# Designing a minibinder against 6-phosphogluconolactonase

The target was 6-phosphogluconolactonase from Pelagibacteraceae bacterium TMED247, possibly a single domain of it: MIYKNMKIIRKSTEKLLIDSFVRAFKKKAKKKEAEKKRLSFVLTGGPSPIKLYRELSKIELNWKNIDFFWGDERFVSKNSIHSNYNMAMKEFLRFIKIKKKQIYSLNTINISPKSSSKMYERKIKEYFKSNKMKFDIFLLGMGDDGHIASIFPKDLQSTSKDVTRLVSRDDFKRITINIKVINNSRDIYLWLNTLKKTKIYNSLKNIKKSKIPVNYLKKKNTTIFCIK

The starting design was a 92-residue minibinder: MIDFDDEQLDDLELAFFMLMIDSDDDDDDDEDDDAYYAALKAFIATAGDENLERFRKKMAKIRRARGKAKRSARRKRMIDDIVEEVEERRGR

In silico complex, binder last:
């Protein structure tokens, strides 16, 4: 068995990094369309993907063949400035030609956080029609502590086998897709769009993975987009 | 008159976009549609003329881009009512 090393795309500017992401994304989207299959694209929040989302919204592509999910979400109103859904709608999804059914968002209104998590899990399982959830492209940012999605260092001891789980932080309750499902993805794209984030990743990558969530990413499936 | 900041206006633009979004013609109305409609109605009733005109321009752009999309009859009625109310406010 031959293990693949993690693929790393380094660019001198965010503009060039976005261009490389767009090329990779278009190639996979066109391949899925040629195979008469849909592409599942998992979105992330935070400030790091905003410029990427704006540039993606401008490319010419058959967007109706792409289904959109979130890797994590804050348990807040969809109109909140803290909502990952809200940001993605405002910066990206409202500018492309898609149908409502292509947007697989979380319900955070008139529902408990636990029930919201289970509802999202059911939505994902129904999409794949199996217990084996294999997203095509899973986009991730990274926090300064090495967290990905809403999987923080303290959450690495979790034994949850569910697709999604509830995570409580001082600021928000959050619903996250669990690491096993993230790692089952065809492609994991780690977006490190600044020199600062790239340096933080480099400082963390050799630390024992039991302490650092980003180090749990499956190397053969992961491409790092970073600044040099 | 209520002064709406840019983020609030962007939320209202998104609410209108969600009513306009292309969907299957099966019945997929939900509580989100009612919330979008209520927010838009409240805005139109209370916004100053400058903010109403800013919203009208955004609404017109969405309508040009999405006017022929499939949507439920209920959403069509909500959209028509919102458009009519904006135009009635402009004529006052």
């Amino acid at each position: 068995m031959i293990y693949k090393n993690m693929k790393i795309i380094r660019k001198s500017t965010e503009k060039l990094l976005i261009d490389s992401f767009v090329r990779a994304f278009k190639k996979k989207a066109k391949k899925k369309e040629a195979e008469k299959k849909r592409l599942s694209f998992v979105l992330t929040g935070g400030p790091s993907p905003i410029k990427l989302y704006r540039e993606l919204s401008k490319i010419e592509l058959n967007w109706k063949n792409i289904d959109f999910f979130w890797g994590d979400e804050r348990f807040v109103s969809k109109n909140s400035i803290h909502s990952n859904y809200n940001m993605a709608m405002k910066e990206f999804l409202r500018f492309i030609k898609i149908k409502k059914k292509q947007i697989y968002s979380l319900n955070t209104i008139n529902i408990s956080p636990k029930s919201s998590s289970k509802m999202y899990e059911r939505k994902i399982k129904e999409y794949f029609k199996s217990n084996k959830m294999k997203f095509d492209i899973f986009l991730l940012g990274m926090g300064d502590d090495g967290h990905i999605a809403s999987i923080f260092p303290k959450d690495l001891q979790s034994t949850s086998k569910d697709v999604t789980r509830l995570v409580s932080r001082d600021d928000f309750k959050r619903i996250t897709i669990n690491i096993k499902v993230i790692n089952n993805s065809r492609d994991i794209y780690l977006w490190l769009n600044t020199l600062k984030k790239t340096k933080i990743y480099n400082s963390l990558k050799n630390i024992k993975k039991s302490k650092i969530p980003v180090n749990y990413l499956k190397k053969k499936n992961t491409t790092i987009f970073c600044i040099k | 008159m209520i002064d709406f900041d840019d983020e609030q206006l962007d939320d209202l633009e998104l609410a209108f976009f969600m009513l306009m979004i292309d969907s299957d013609d099966d019945d997929d109305d939900d509580e989100d549609d009612d919330a979008y409609y209520a927010a838009l109605k409240a805005f139109i009733a209370t916004a100053g003329d400058e903010n109403l005109e800013r919203f009208r321009k955004k609404m017109a752009k969405i309508r040009r881009a999405r006017g022929k999309a499939k949507r439920s009859a209920r959403r069509k009625r909500m959209i028509d009512d919102i458009v009519e109310e904006v135009e009635e406010r402009r004529g006052r």

The site on the target spanned helices and loops. It was rich in positive side chains, including K64, K90, R94 and K99 to K101, with nonpolar M89 and F95 among them and polar N79 and N86 nearby. The binder faced it mainly with its first helix and the acidic loop that followed.

Nothing was tested at the bench, so every structure and every effect on binding here is a computed prediction. In each round, a script changed the working design, meaning the best one so far, and the variant was compared with it.

## Round 1: D22A

Binder loop residue D22 formed a salt bridge with target K64, rested against K99 and shared a backbone hydrogen bond with K100. D22A was likely a setback for predicted binding and was dropped. The variant could not be placed reliably on the target. Alanine keeps the backbone groups but cannot pair with lysine, which suggested that the side chain mattered.

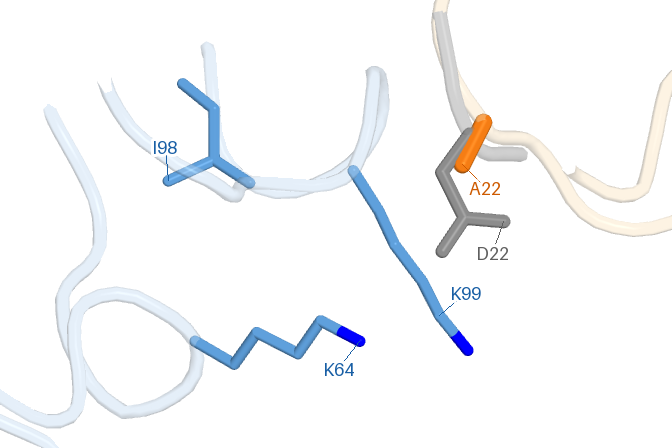
D22A near target K64, I98 and K99, with the old side chain gray, the new one orange and target residues blue. Dashes in these pictures mark polar contacts in a single prediction; the text goes by what most predictions agree on, which may be fewer bonds.

## Round 2: D10G+D11P+E13A

In the binder's first helix, D10 lay against target K90 and paired with R94, D11 paired with K90, and E13 with R94. In summary, the trio was a large predicted setback and was discarded. No dependable pose emerged. The acids were gone, and proline and glycine can both destabilize a helix, but no single change could be blamed.

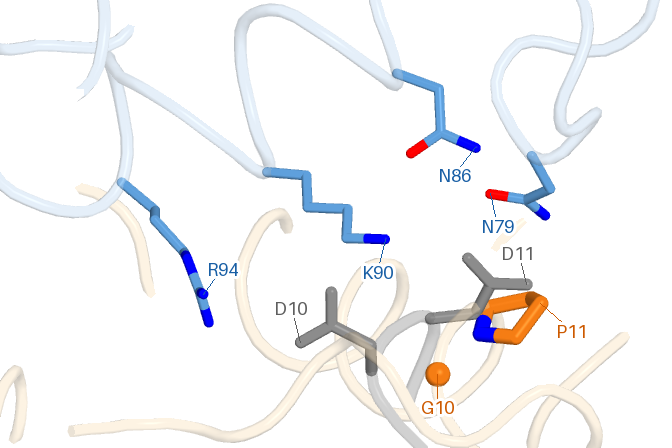
D11P and D10G beside target N79, N86, K90 and R94.

## Round 3: D10E+D30T

Binder D10 bridged to target R94 and touched K90, while D30, in the second helix, bridged to K100. A look at D10E+D30T showed predicted binding essentially unmoved, so the starting design stayed. E10 kept the salt bridge and lay against both K90 and R94, whereas T30 had no lasting target contact. The bridge from D30 was apparently dispensable, unless the glutamate offset its loss.

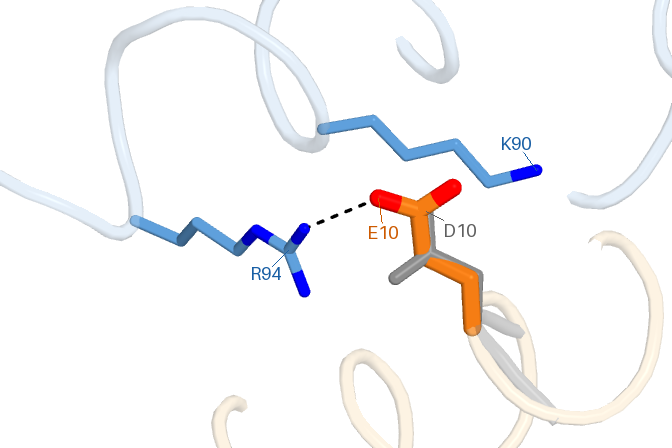
D10E with target K90 and R94.

## Round 4: E13Q+R66K

Binder E13 paired with target R94, and R66, in the third helix, hydrogen-bonded to the backbone of R94 and I96. E13Q+R66K made predicted binding much weaker and was rejected. The modelled placement was uncertain. Glutamine lacks glutamate's charge and lysine has fewer hydrogen-bond donors than arginine, but their effects could not be separated.

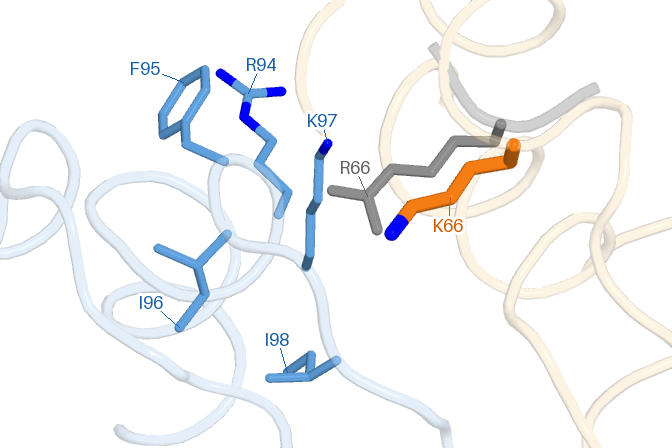
R66K beside the target stretch from R94 to I98.

## Round 5: E7N+D22L+D24P

Binder E7, in the first helix, only grazed target I81 and K90. In the loop, D22 paired with K64, and D24 with K99 and K101. The combination appeared highly detrimental to predicted binding and was not kept. It yielded no trustworthy pose. Stripping acids from a loop that faced lysines was a plausible cause, as was the backbone constraint of proline.

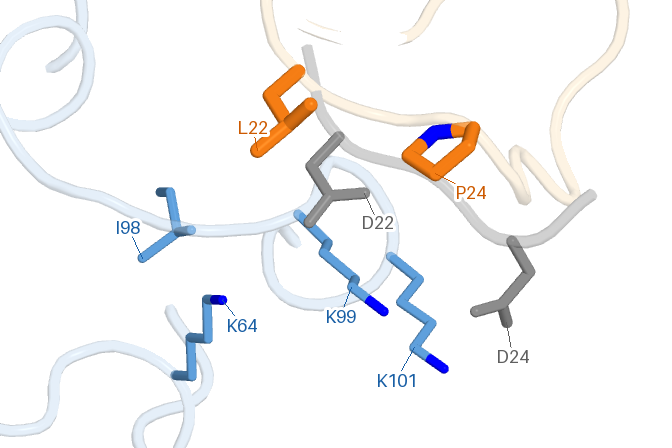
D22L and D24P near target K64, I98, K99 and K101.

## Round 6: D11N

Binder D11, in the first helix, formed a salt bridge with target K90. Relative to the working design, D11N seemed to favor complex formation strongly in the prediction, and it was carried forward.

N11 rested on target N79 and hydrogen-bonded to its backbone, as well as to N86 and K90. Elsewhere, binder E7 settled against target I81, and binder D33 paired with target K100. An amide both donates and accepts hydrogen bonds, so it probably suited this polar patch better than a carboxylate, which only accepts them.

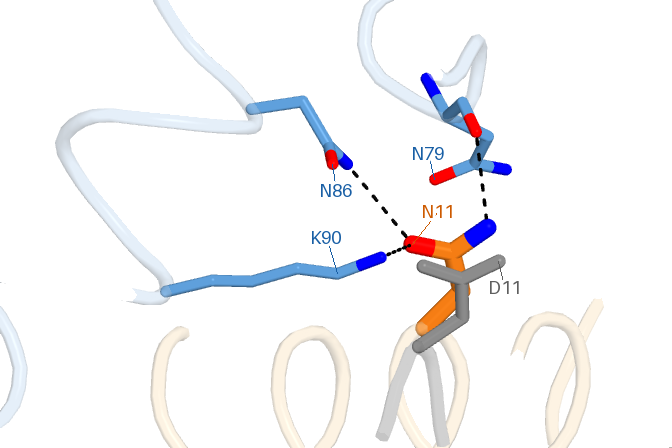
D11N among target N79, N86 and K90.

## Round 7: N11D+D32E

Binder N11 bonded to target N79, N86 and K90, and D32, in the second helix, paired with target K78. N11D+D32E was likely a step backward for predicted binding and was dropped. D11 made only its old salt bridge, and E32 turned to target K100, which lost its contacts with binder D33 and R75. The result fitted a preference for the amide at position 11, although D32E may have contributed.

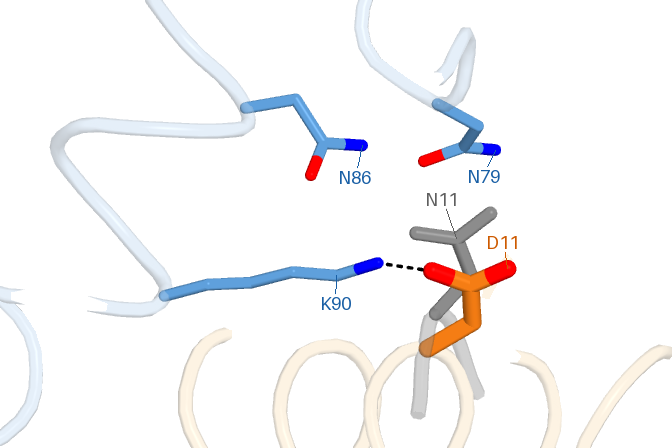
N11D among target N79, N86 and K90.

## Round 8: D33N

Binder D33, in the second helix, paired with target K100. The predicted verdict on D33N was a setback, so aspartate stayed. N33 hardly reached K100, and binder R75 also lost its contact with that lysine. The substitution that had helped at position 11 probably cost an ion pair here without supplying hydrogen bonds in return.

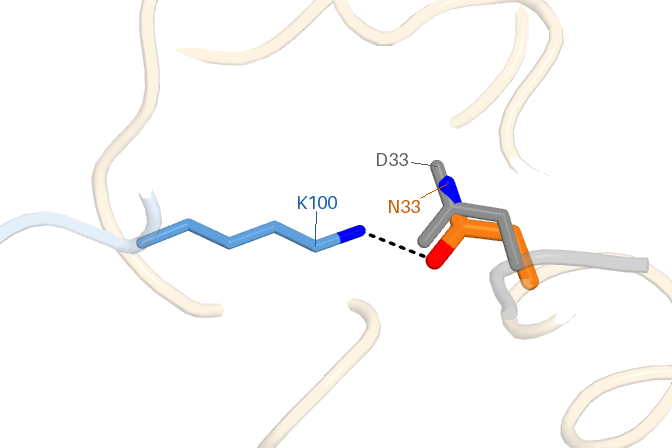
D33N beside target K100.

## Round 9: D27W+R66L+R75W

Binder loop residue D27 brushed target K100, and R66 bonded to the backbone of R94. R75, in the fourth helix, lay against K100 despite their like charges. This set proved to impair predicted binding severely and was discarded. No reliable pose was found. Bulky nonpolar groups may have fitted poorly among the lysines, and leucine's side chain could not bond to the target backbone.

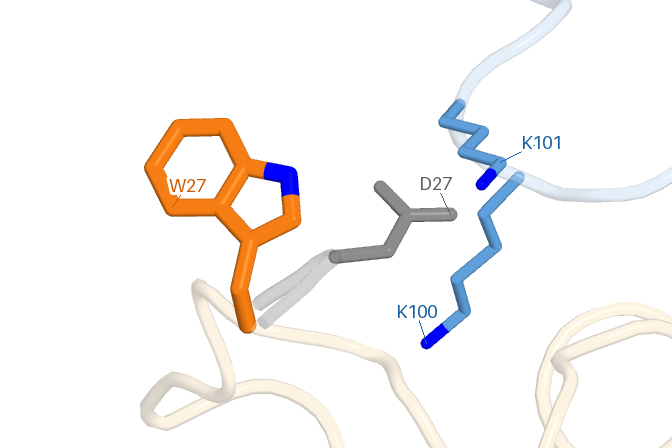
D27W near target K100 and K101.

## Round 10: I21R

Binder I21, at the start of the loop, nestled against target K99 and K100. I21R made modelled binding far weaker and was rejected. R21 still touched K100 but brought a positive charge close to it, and the binder shifted.

Binder D10 lost target K90 and R94, and F17 lost M89. New contacts from binder N11 to target N79, and from E31 to I109 and N110, evidently did not compensate. Isoleucine had probably suited the hydrocarbon stems of the lysines, whereas arginine repelled their tips.

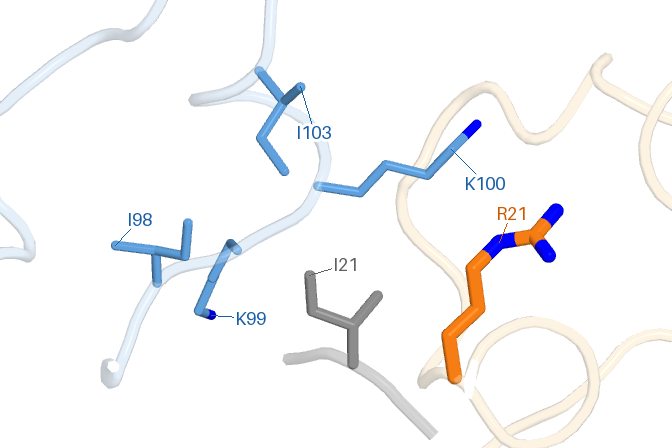
I21R near target I98, K99, K100 and I103.

## Round 11: E13R+F17L+M18R

Along the binder's first helix, E13 paired with target R94, F17 lay on M89 and R94, and M18 skimmed Y85 and M89. Together the changes appeared very damaging to predicted binding and were not kept. The pose was uncertain. Added positive charge at a basic site, the loss of the aromatic ring, or both could have been responsible.

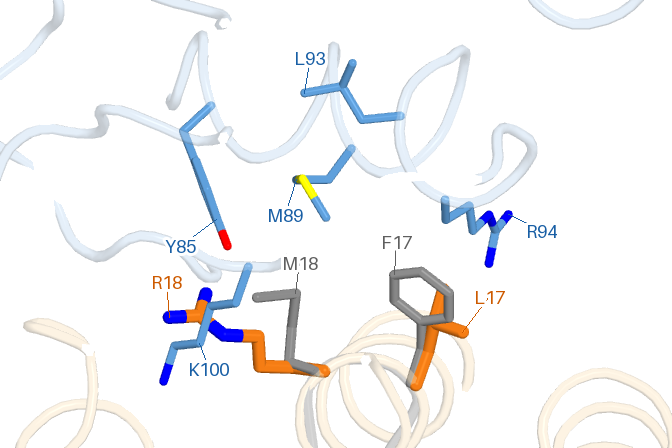
F17L and M18R, laid onto the earlier design's pose, with target Y85, M89, L93, R94 and K100.

## Round 12: D22Q+Y36I

Binder D22 paired with target K64 and contacted K99 and K100, while Y36, in the second helix, just reached Y85. Against the working design, D22Q+Y36I seemed to disfavor the modelled complex and was dropped. Q22 kept the K99 and K100 contacts but offered K64 only a neutral hydrogen bond. I36 had no stable contact, and binder R66 lost its bond to the target R94 backbone. Like the earlier replacements of D22, this suggested that its charge was useful, though Y36I was a confounding factor.

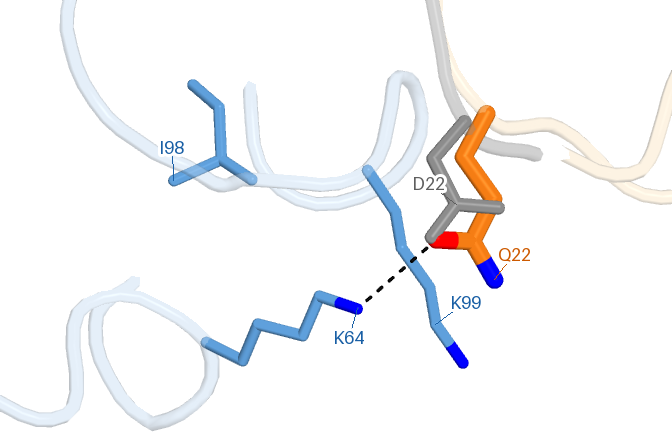
D22Q near target K64, I98 and K99.

## Round 13: D10E+F17L+D29G

Binder D10 contacted target K90 and R94, F17 covered M89 and R94, and loop residue D29 grazed K100. The set was likely a major setback for predicted binding and was discarded. No convincing placement resulted. D10E had been tolerated in round 3, while F17L had also featured in round 11, so suspicion fell on the lost ring, without clearing D29G.

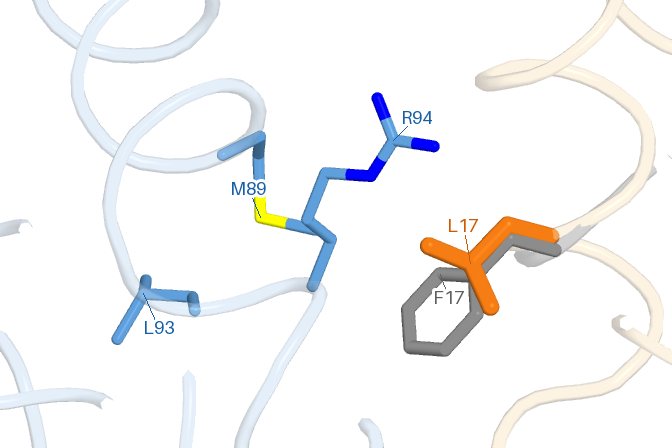
F17L with target M89, L93 and R94.

## Round 14: D10G+L14V

In the first helix, binder D10 touched target K90 and paired with R94, and L14 rested on M89. In summary, D10G+L14V was a predicted improvement, and it became the working design.

G10 scarcely touched K90, but V14 met both M89 and K90. Binder E7 gained a backbone hydrogen bond to target K90, E13 settled against R94, and M18 against M89. The smaller side chains may have let the helix sit closer, outweighing the lost salt bridge, though neither change was tested alone. D10G was therefore unlikely to explain round 2 by itself.

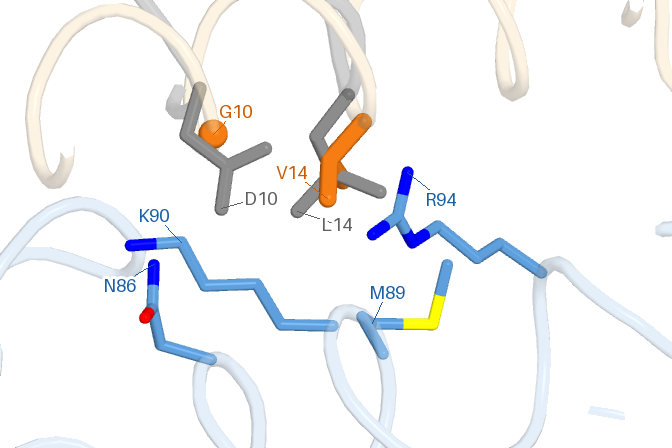
L14V and D10G near target N86, M89, K90 and R94.

## Round 15: G10M+V14W

Binder G10 made only glancing contact with target K90, and V14 sat on M89 and K90. On inspection, G10M+V14W sharply impaired predicted binding and was rejected. The binder could not be positioned with confidence. The larger side chains probably crowded a closely fitting helix face.

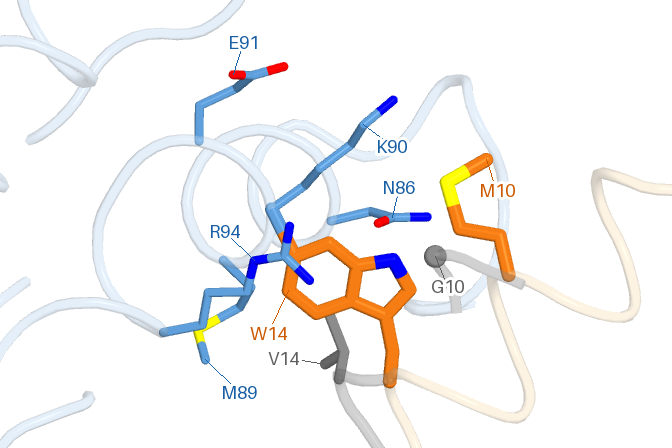
V14W and G10M near target N86, M89, K90, E91 and R94.

## Round 16: E7R

Binder E7 leaned on target I81 and made a backbone hydrogen bond to K90. E7R made predicted binding weaker and was not kept. R7 still touched I81 but lost the bond to K90, perhaps because the positive charges repelled. The loss came despite new contacts from binder M18 to target I103 and from Y36 to Y85.

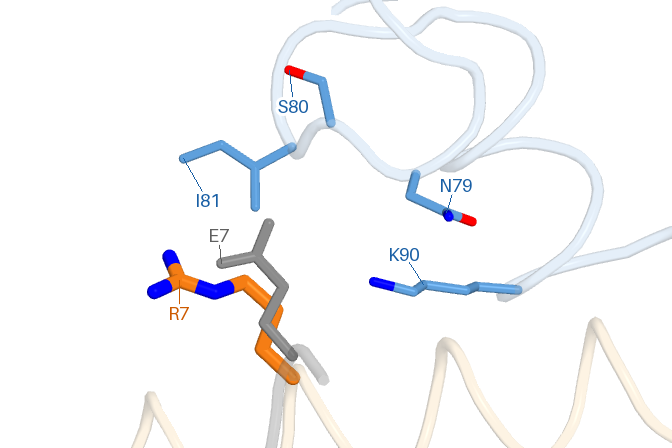
E7R beside target N79, S80, I81 and K90.

## Round 17: E7N+D30P+R66Q

Binder E7 contacted target I81 and K90, and D30 paired with K100. R66 bonded to the backbone of target R94 and I96 and lay against K97. The combination appeared beneficial to predicted binding and was carried forward.

N7 kept the old contacts and added hydrogen bonds to K90 and the N79 backbone, while P30 made no lasting contact. Q66 bonded to the I96 backbone and made a backbone hydrogen bond with K97. Binder F17 extended onto target L93 and I98, although binder K58 came near the like-charged target R94.

The amides plausibly supplied hydrogen bonds without adding positive charge, but the credit could not be divided. The presence of E7N here suggested that the loop changes had driven the loss in round 5.

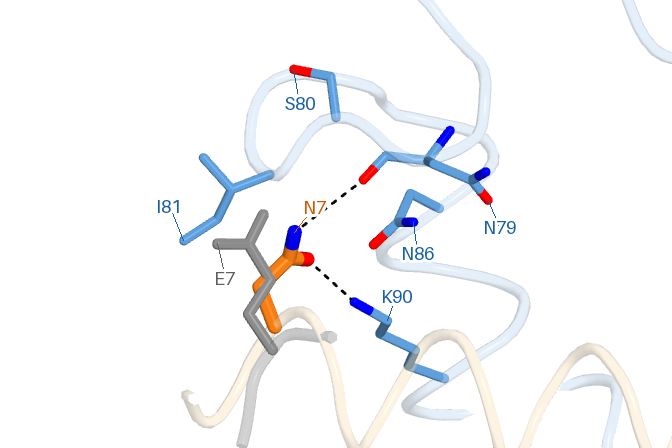
E7N among target N79, S80, I81, N86 and K90.

## Round 18: E13I+R74E+M78L

Binder E13 lay along target R94 and paired with it, while binder R74 and M78, in the fourth helix, had no regular target contact. Relative to the working design, the set seemed to leave predicted complex formation about the same, and it was not adopted.

I13 still lay along R94, and E74 and L78 remained clear of the target. Contacts lapsed between binder F17 and target I98, K58 and F95, and Q66 and the I96 backbone. The contacts did not explain why these losses cost so little, but the salt bridge at position 13 looked dispensable in this setting.

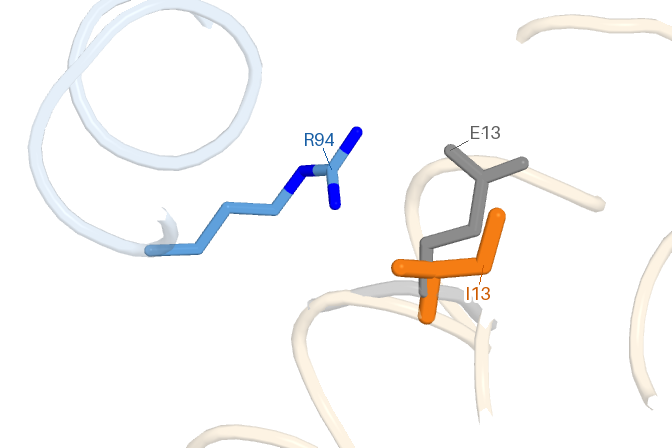
E13I with target R94.

## What the target wanted

The best design came from round 17 and carried E7N+D10G+D11N+L14V+D30P+R66Q. Its predicted binding was far better than that of the start, and its interface was modelled with confidence.

Its sequence was: MIDFDDNQLGNLEVAFFMLMIDSDDDDDDPEDDDAYYAALKAFIATAGDENLERFRKKMAKIRRAQGKAKRSARRKRMIDDIVEEVEERRGR

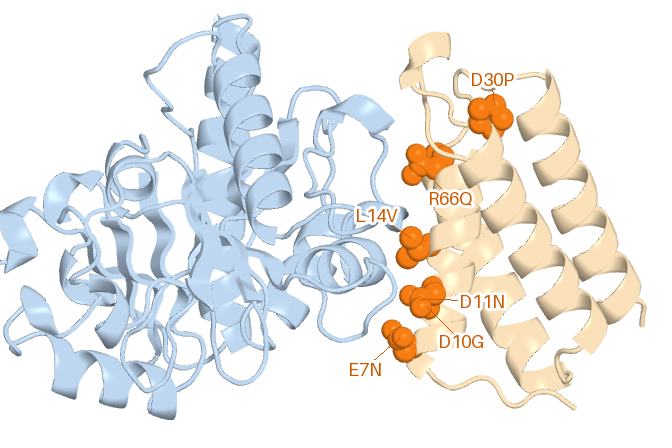
The final complex, with the target pale blue, the binder pale orange and side chains that differ from the start as orange spheres.

The predictions favored a first helix that combined hydrogen bonding with close packing. The clearest gain came from asparagine at binder position 11, facing target N79, N86 and K90. Less directly, they supported asparagine at 7, small residues at 10 and 14, and an aromatic ring at 17 over target M89, L93, R94 and I98. Position 13 lay against target R94 as either glutamate or isoleucine.

Beyond that helix, they favored nonpolar I21 against the target's lysine stems, with acids at binder positions 22, 33 and probably 24 to meet the charged tips. The binder's third helix covered target F95 with K58, K61, I62 and A65, none of which was varied, and offered Q66 to the neighboring backbone.

The predictions argued against arginine at binder positions 7 and 21, bulk at 10 and 14 together, and neutralizing the acids at 22 and 33. Not every salt bridge was worth keeping on this basic surface, since those from binder positions 10, 11 and 30 were all absent from the best design.